Biochemist: A glutamate lies among hydrophobic side chains on a helical face of our target, a hemerythrin family protein from Scalindua.

The target sequence is MIEWDEKYSLGIPIIDEDHKRLIGIINKAILSKEHNDDIEELMEVLSEMKKYVQTHFAREELYMVKFNYVEYQYHKEQHLDFVTKISAYENGIINADYHIASEILNYLSKWLINHVLETDKKYVDCFKKNGIMKETVNQEETEQGEGEERRSKLDRRSGIDPRKDH

The starting design, an 86-residue minibinder, is MKVEIVLDGDTDLTFEIPPEDLEDAEDDEDAIVEVVYEAAMEELKEYDPDYAEKMKYVPGEFEDSNGNVYLFSISPDGVTAEQLLQ

Predicted structure:
């Protein structure tokens, strides 16, 4: 079982909640393995993990694009590798290769913790500079109507933060 | 309704969903998200059908008529979405 530790916190509440939820899904899989090796329950947990991690990765990647994070491409490649690995594990279980359950749980646990501690921490300064840690306001980045000169690919929607310089 | 999806690299696609395509969904978030999913998959297939077949997921964003912004992720297996909190 993985317990939440404050060293995992990035200081960004919405992202910290994503990570807590991902830990919860991994813990569900650990309990399933310890309890009775139910293959259907393990498949449900992997499906839940795959769906939720894609939402979490989409959130991080949209922020990275909005804020012009310089390591965006490298970070996205790690995300795509993880999703690909989950799919490979799902196929392994479907093909009755159930003996990989411990391997799956070890991989998921290690990947998540290392990704949070090493890779995600690298974007924190970028996100903080752009205001994500001060306010979690996603609209009205455009209210000022001052023709925001800042342009990112997502900024084509006209202004992420109309009133505050970061 | 304007929708944006972000492809690999610096490429993004912006498109509109006509109000008539949203009539039956009204304020049902799950129904709206499903309309967005179908439209986004159709736009992606027209843009690059090989990418649409091979992609793992594509993030996107839309704003509903009440000004609520949603993040979503599409894949060949479906869509997930979440409203951004103010």

Structural biologist: Every structure and outcome here is a computed prediction, untested by experiment.

Biochemist: How would you categorise a candidate with binder edits proline 59 to leucine and glutamine 86 to lysine?

Structural biologist: Strongly affinity-reducing, by prediction. Pro59, on strand 3, rests against target Ala58 and Leu62, while loop residue Gln86 has no lasting contact. The candidate has no reliably placed complex. Leucine may fit poorly where the compact ring sits, but neither edit is isolated.

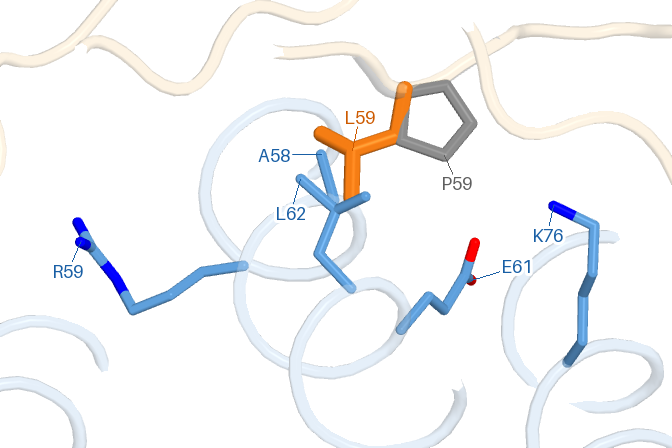
Proline 59 to leucine, overlaid on the earlier pose, with the old side chain gray, the new one orange, and target residues including Ala58 and Leu62 blue. Dashes in these pictures mark polar contacts in a single prediction; some don't hold up in repeat predictions, and the text doesn't count them.

Biochemist: Is tyrosine 57 to serine, with proline 59 to tyrosine, likely to gain or lose affinity?

Structural biologist: Likely to lose a great deal. Binder loop residue Tyr57 contacts target Gln54, Phe57, Leu80 and Val83, and hydrogen-bonds to that glutamate, Glu61. No convincing bound arrangement remains. Serine probably leaves the patch uncovered, and tyrosine may crowd position 59.

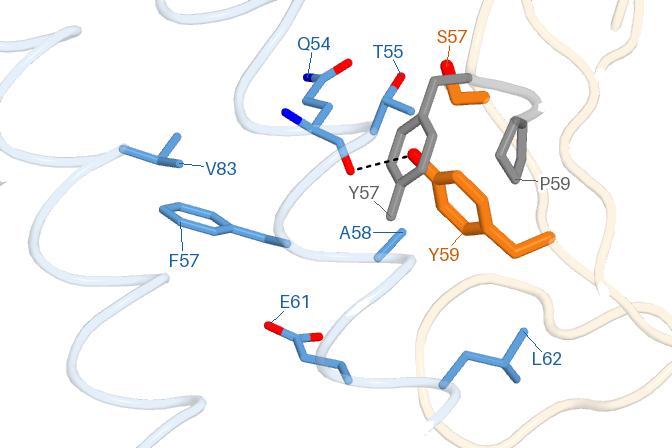
Tyrosine 57 to serine and proline 59 to tyrosine, near target Phe57, Glu61 and Leu62.

Biochemist: Consider aspartate 10 to lysine with aspartate 12 to serine. Do they raise, lower or preserve binding?

Structural biologist: They are predicted to raise it, and this candidate becomes the baseline. Neither position, in a loop and on strand 2 respectively, holds a steady target contact before or after. The binder loses negative charge and repositions, but the contacts don't explain the gain.

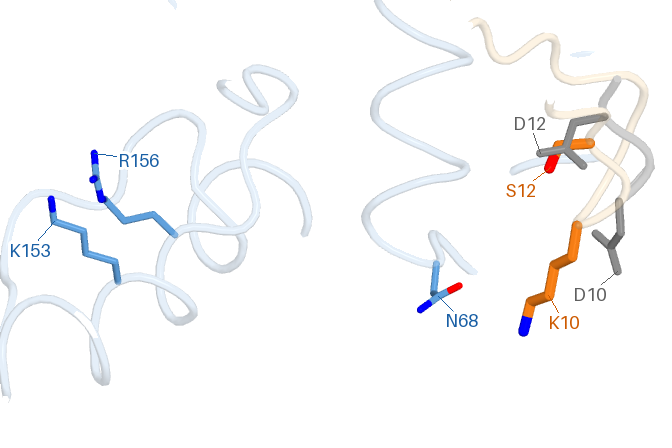
Aspartate 10 to lysine and aspartate 12 to serine, with target Asn68, Lys153 and Arg156.

Biochemist: Does leucine 71 to isoleucine make this a better binder?

Structural biologist: Yes, in the prediction, and the edit is kept. On strand 4, leucine meets target Ala58, Arg59 and Leu62; isoleucine retains Arg59 and Leu62 in a shifted pose. Branching nearer the backbone suits strands, so the benefit may come from shape or a steadier strand.

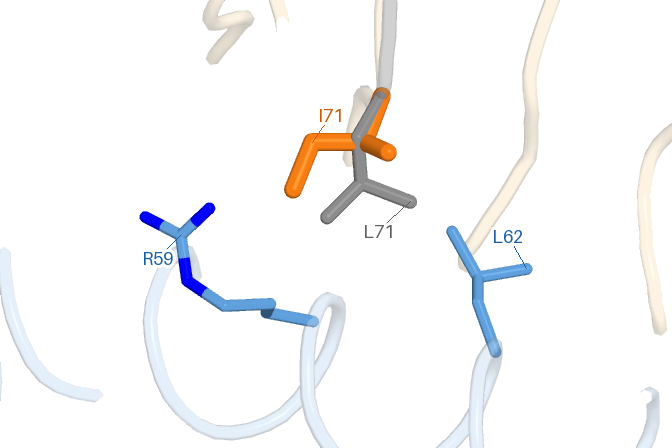
Leucine 71 to isoleucine beside target Arg59 and Leu62, with the old binder overlaid on the new pose.

Biochemist: How would you classify lysine 56 to phenylalanine?

Structural biologist: Affinity-neutral, as modelled, so lysine stays. This loop lysine lies against target Leu80, Val83 and Thr84. Phenylalanine meets target Lys50, Val53, Gln54, Val83 and Ile86, with a backbone hydrogen bond to Gln54. Meanwhile binder Tyr57 trades target Leu80 and Val83 for Gln54 and Ala58, so gains and losses may cancel.

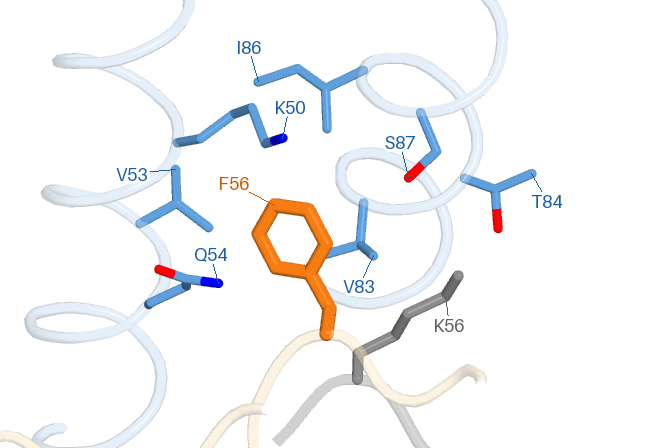
Lysine 56 to phenylalanine, among target Val53, Gln54, Val83 and Ile86.

Biochemist: Would you expect glycine 9 to glutamine to gain or lose affinity?

Structural biologist: I expect a gain, and the edit joins the baseline. The loop glycine only grazes target Tyr72 and Gln73. Glutamine leans on Tyr72 and hydrogen-bonds to the backbone of target Tyr69, plausibly anchoring this edge. As the pose adjusts, binder Ile71 reaches target Thr55 and binder Lys56 leaves target Val83.

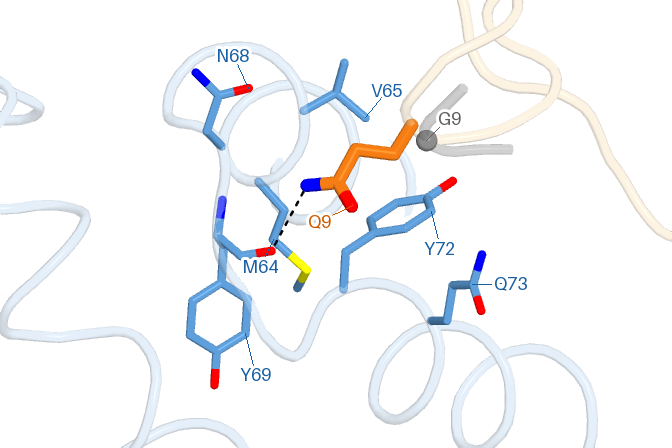
Glycine 9 to glutamine, near target Tyr69, Tyr72 and Gln73.

Biochemist: Take glutamine 9 to phenylalanine. What happens to binding?

Structural biologist: Predicted binding falls sharply. The ring touches target Val65, Asn68 and Tyr72, but cannot make glutamine's hydrogen bond to the Tyr69 backbone. That suggests the polar link is worth more here than added hydrophobic surface.

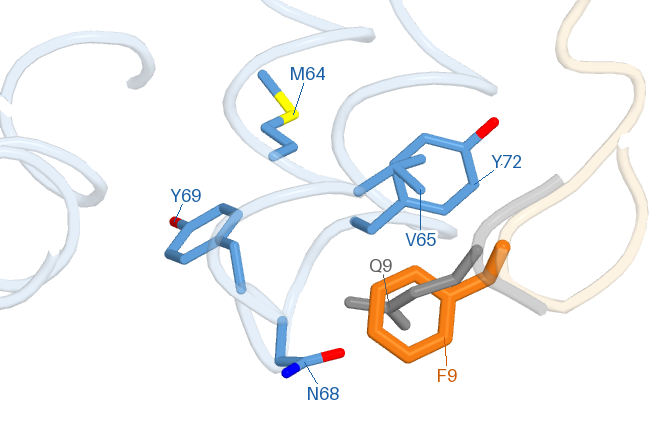
Glutamine 9 to phenylalanine, near target Val65, Asn68, Tyr69 and Tyr72.

Biochemist: Is the binder better with leucine 84 to glutamate?

Structural biologist: No, it is predicted to be about the same, and the baseline stands. The loop leucine brushes target Arg59; glutamate forms a salt bridge with it and a hydrogen bond to target Tyr63. The cost of drawing charged groups out of water may offset those bonds.

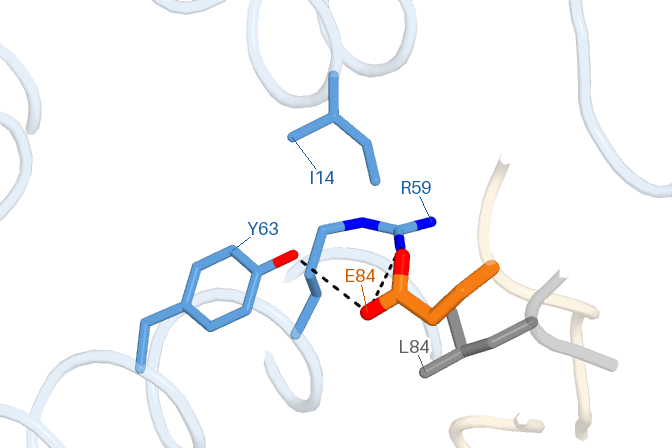
Leucine 84 to glutamate, with target Ile14, Arg59 and Tyr63.

Biochemist: Which category fits leucine 85 to alanine?

Structural biologist: Affinity-neutral, by computation, so it isn't adopted. The pose moves, but neither side chain at this loop position engages the target consistently, which probably explains the tolerance.

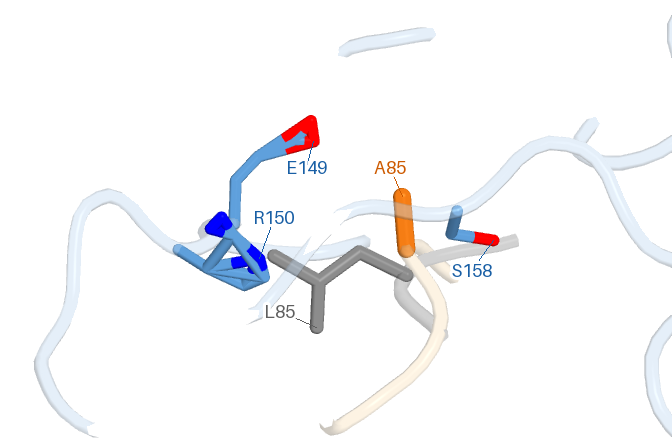
Leucine 85 to alanine, with target Glu149, Arg150 and Ser158 and the old binder overlaid on the new pose.

Biochemist: Assess leucine 7 to isoleucine together with lysine 56 to serine.

Structural biologist: Likely to lose affinity. Position 7, on strand 1, gives up a faint contact with target Tyr72. Binder Lys56 rests on target Leu80, whereas serine only skims that area. Lysine's long carbon chain may supply useful packing, as phenylalanine's ring might, though either edit could be responsible.

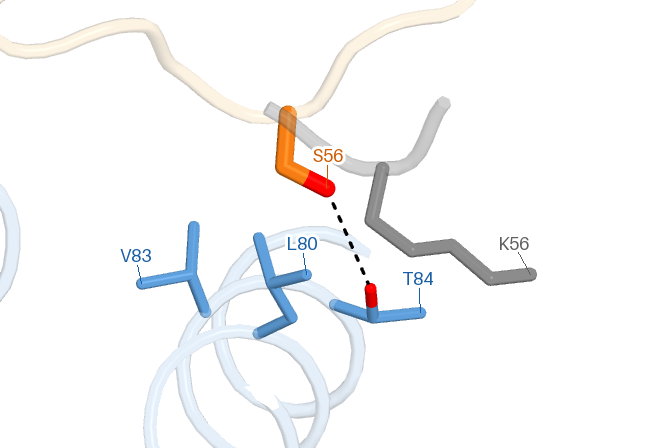
Lysine 56 to serine, near target Leu80, Val83 and Thr84.

Biochemist: Does isoleucine 71 to leucine raise, lower or preserve binding?

Structural biologist: It lowers predicted binding. Leucine keeps target Arg59 and Leu62 but exchanges Thr55 for Ala58. This reversal supports the earlier preference for isoleucine. That preference appears even without the Thr55 contact, so side-chain shape seems the likelier reason.

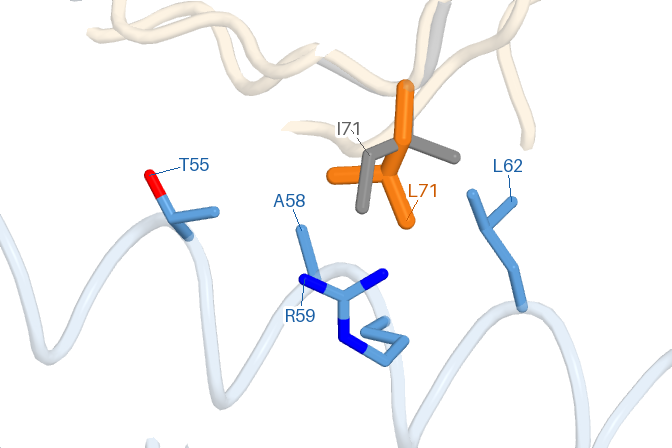
Isoleucine 71 to leucine near target Thr55, Ala58, Arg59 and Leu62, with the old binder overlaid on the new pose.

Biochemist: Do asparagine 68 to aspartate and alanine 81 to leucine make a better binder?

Structural biologist: No, a much worse one, as modelled. Position 68, on strand 4, has no stable target contact either way, and position 81, on strand 5, loses only a glancing touch on target Thr55. The pose changes, but these contacts don't account for so large a drop.

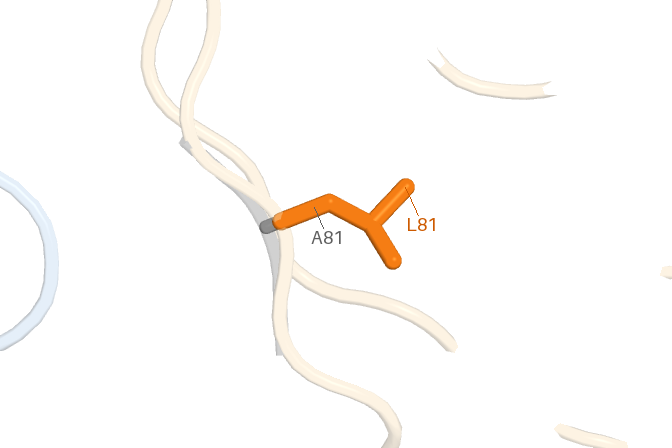
Alanine 81 to leucine, with the old binder overlaid on the new pose and no target residue near enough to draw.

Biochemist: How would you categorise aspartate 8 to valine?

Structural biologist: Strongly affinity-reducing, in the prediction. The strand 1 aspartate hardly reaches target Val65 and Tyr72, while valine settles against target Lys76. Binder Gln9 loses its hold on target Tyr69 and Tyr72, and binder Leu7 and Lys10 make contacts there instead. The rearranged segment is apparently a poor substitute.

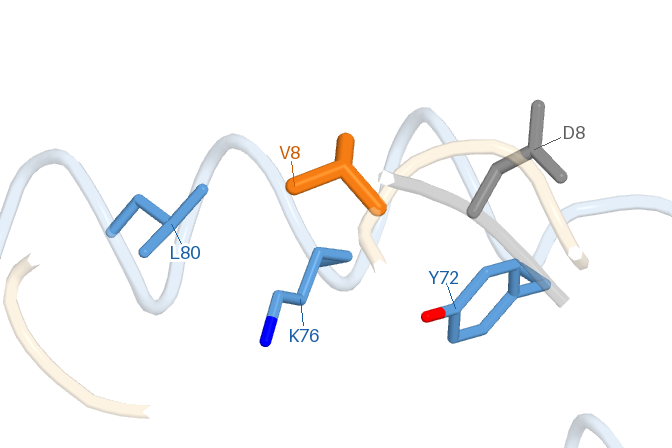
Aspartate 8 to valine, near target Tyr72, Lys76 and Leu80.

Biochemist: Is tyrosine 57 to phenylalanine likely to gain or lose affinity?

Structural biologist: A large loss is expected. The ring still meets target Phe57, Glu61, Leu80 and Val83, and adds His79, but the hydrogen bond to Glu61 disappears. Since only a hydroxyl is removed, I infer that this carboxylate needs a polar partner when a ring covers it.

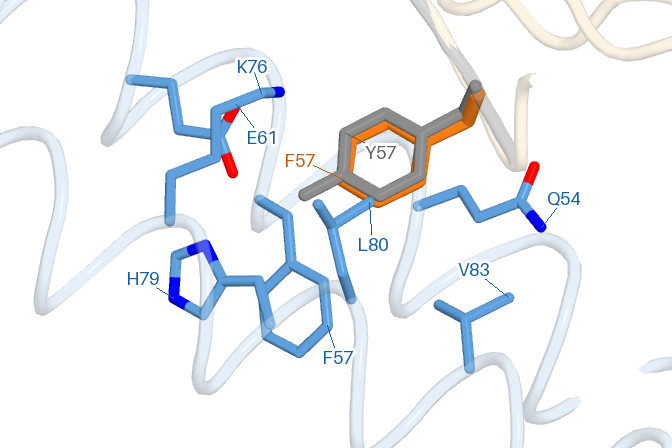
Tyrosine 57 to phenylalanine, among target Phe57, Glu61, His79, Leu80 and Val83.

Biochemist: Consider serine 73 to leucine. What does it do to binding?

Structural biologist: It greatly lowers computed binding. The small strand 4 serine sits against target Gln54, and with leucine the binder cannot be placed with confidence. There may be too little room for a bulky, nonpolar group.

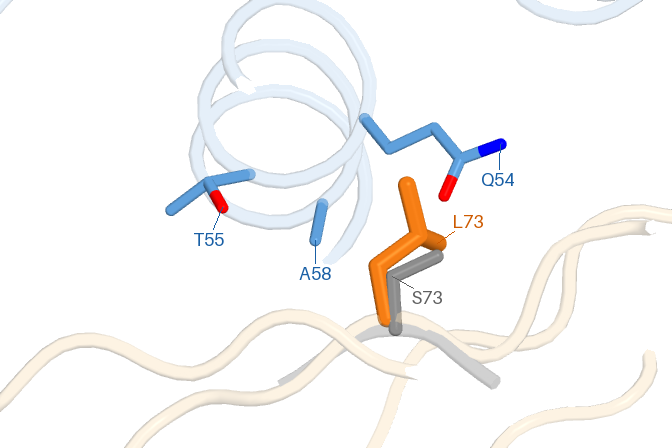
Serine 73 to leucine, overlaid on the earlier pose near target Gln54, Thr55 and Ala58.

Biochemist: Which design comes out best overall?

Structural biologist: The baseline carrying aspartate 10 to lysine, aspartate 12 to serine, leucine 71 to isoleucine and glycine 9 to glutamine. It is predicted to be far better than the start, with a confidently modelled interface.

Its sequence is MKVEIVLDQKTSLTFEIPPEDLEDAEDDEDAIVEVVYEAAMEELKEYDPDYAEKMKYVPGEFEDSNGNVYIFSISPDGVTAEQLLQ

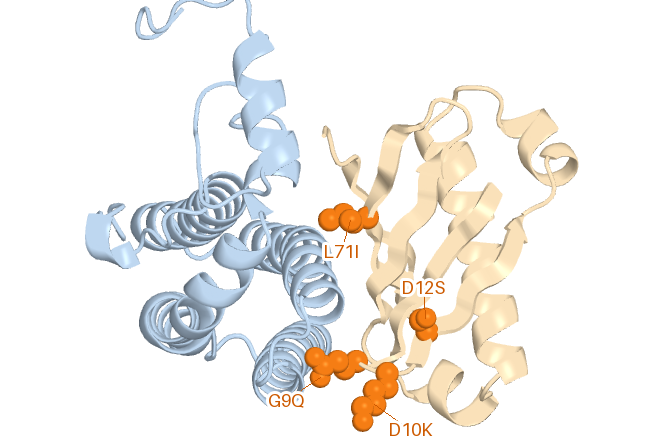
The whole final complex, target pale blue and binder pale orange, with side chains that differ from the start as orange spheres.

Biochemist: What does this target want from a binder?

Structural biologist: The predictions favor tyrosine at binder position 57, covering target Phe57, Leu80 and Val83 while hydrogen-bonding to Glu61. They favor isoleucine at 71 against target Thr55, Arg59 and Leu62, and glutamine at 9 reaching the target Tyr69 backbone. Paired edits suggest, less firmly, compact proline at 59, a side chain long enough to pack at 56, and lysine and serine at 10 and 12. Binder Asp77 and Glu82 form salt bridges with target Lys50 and Arg59, and binder Thr80 hydrogen-bonds to target Thr55, though no candidate probes them.

The predictions disfavor replacing the hydrogen-bonding side chains at 9 or 57 with phenylalanine, putting bulky leucine at 73, or disturbing the neighbourhood of Gln9 with valine at 8.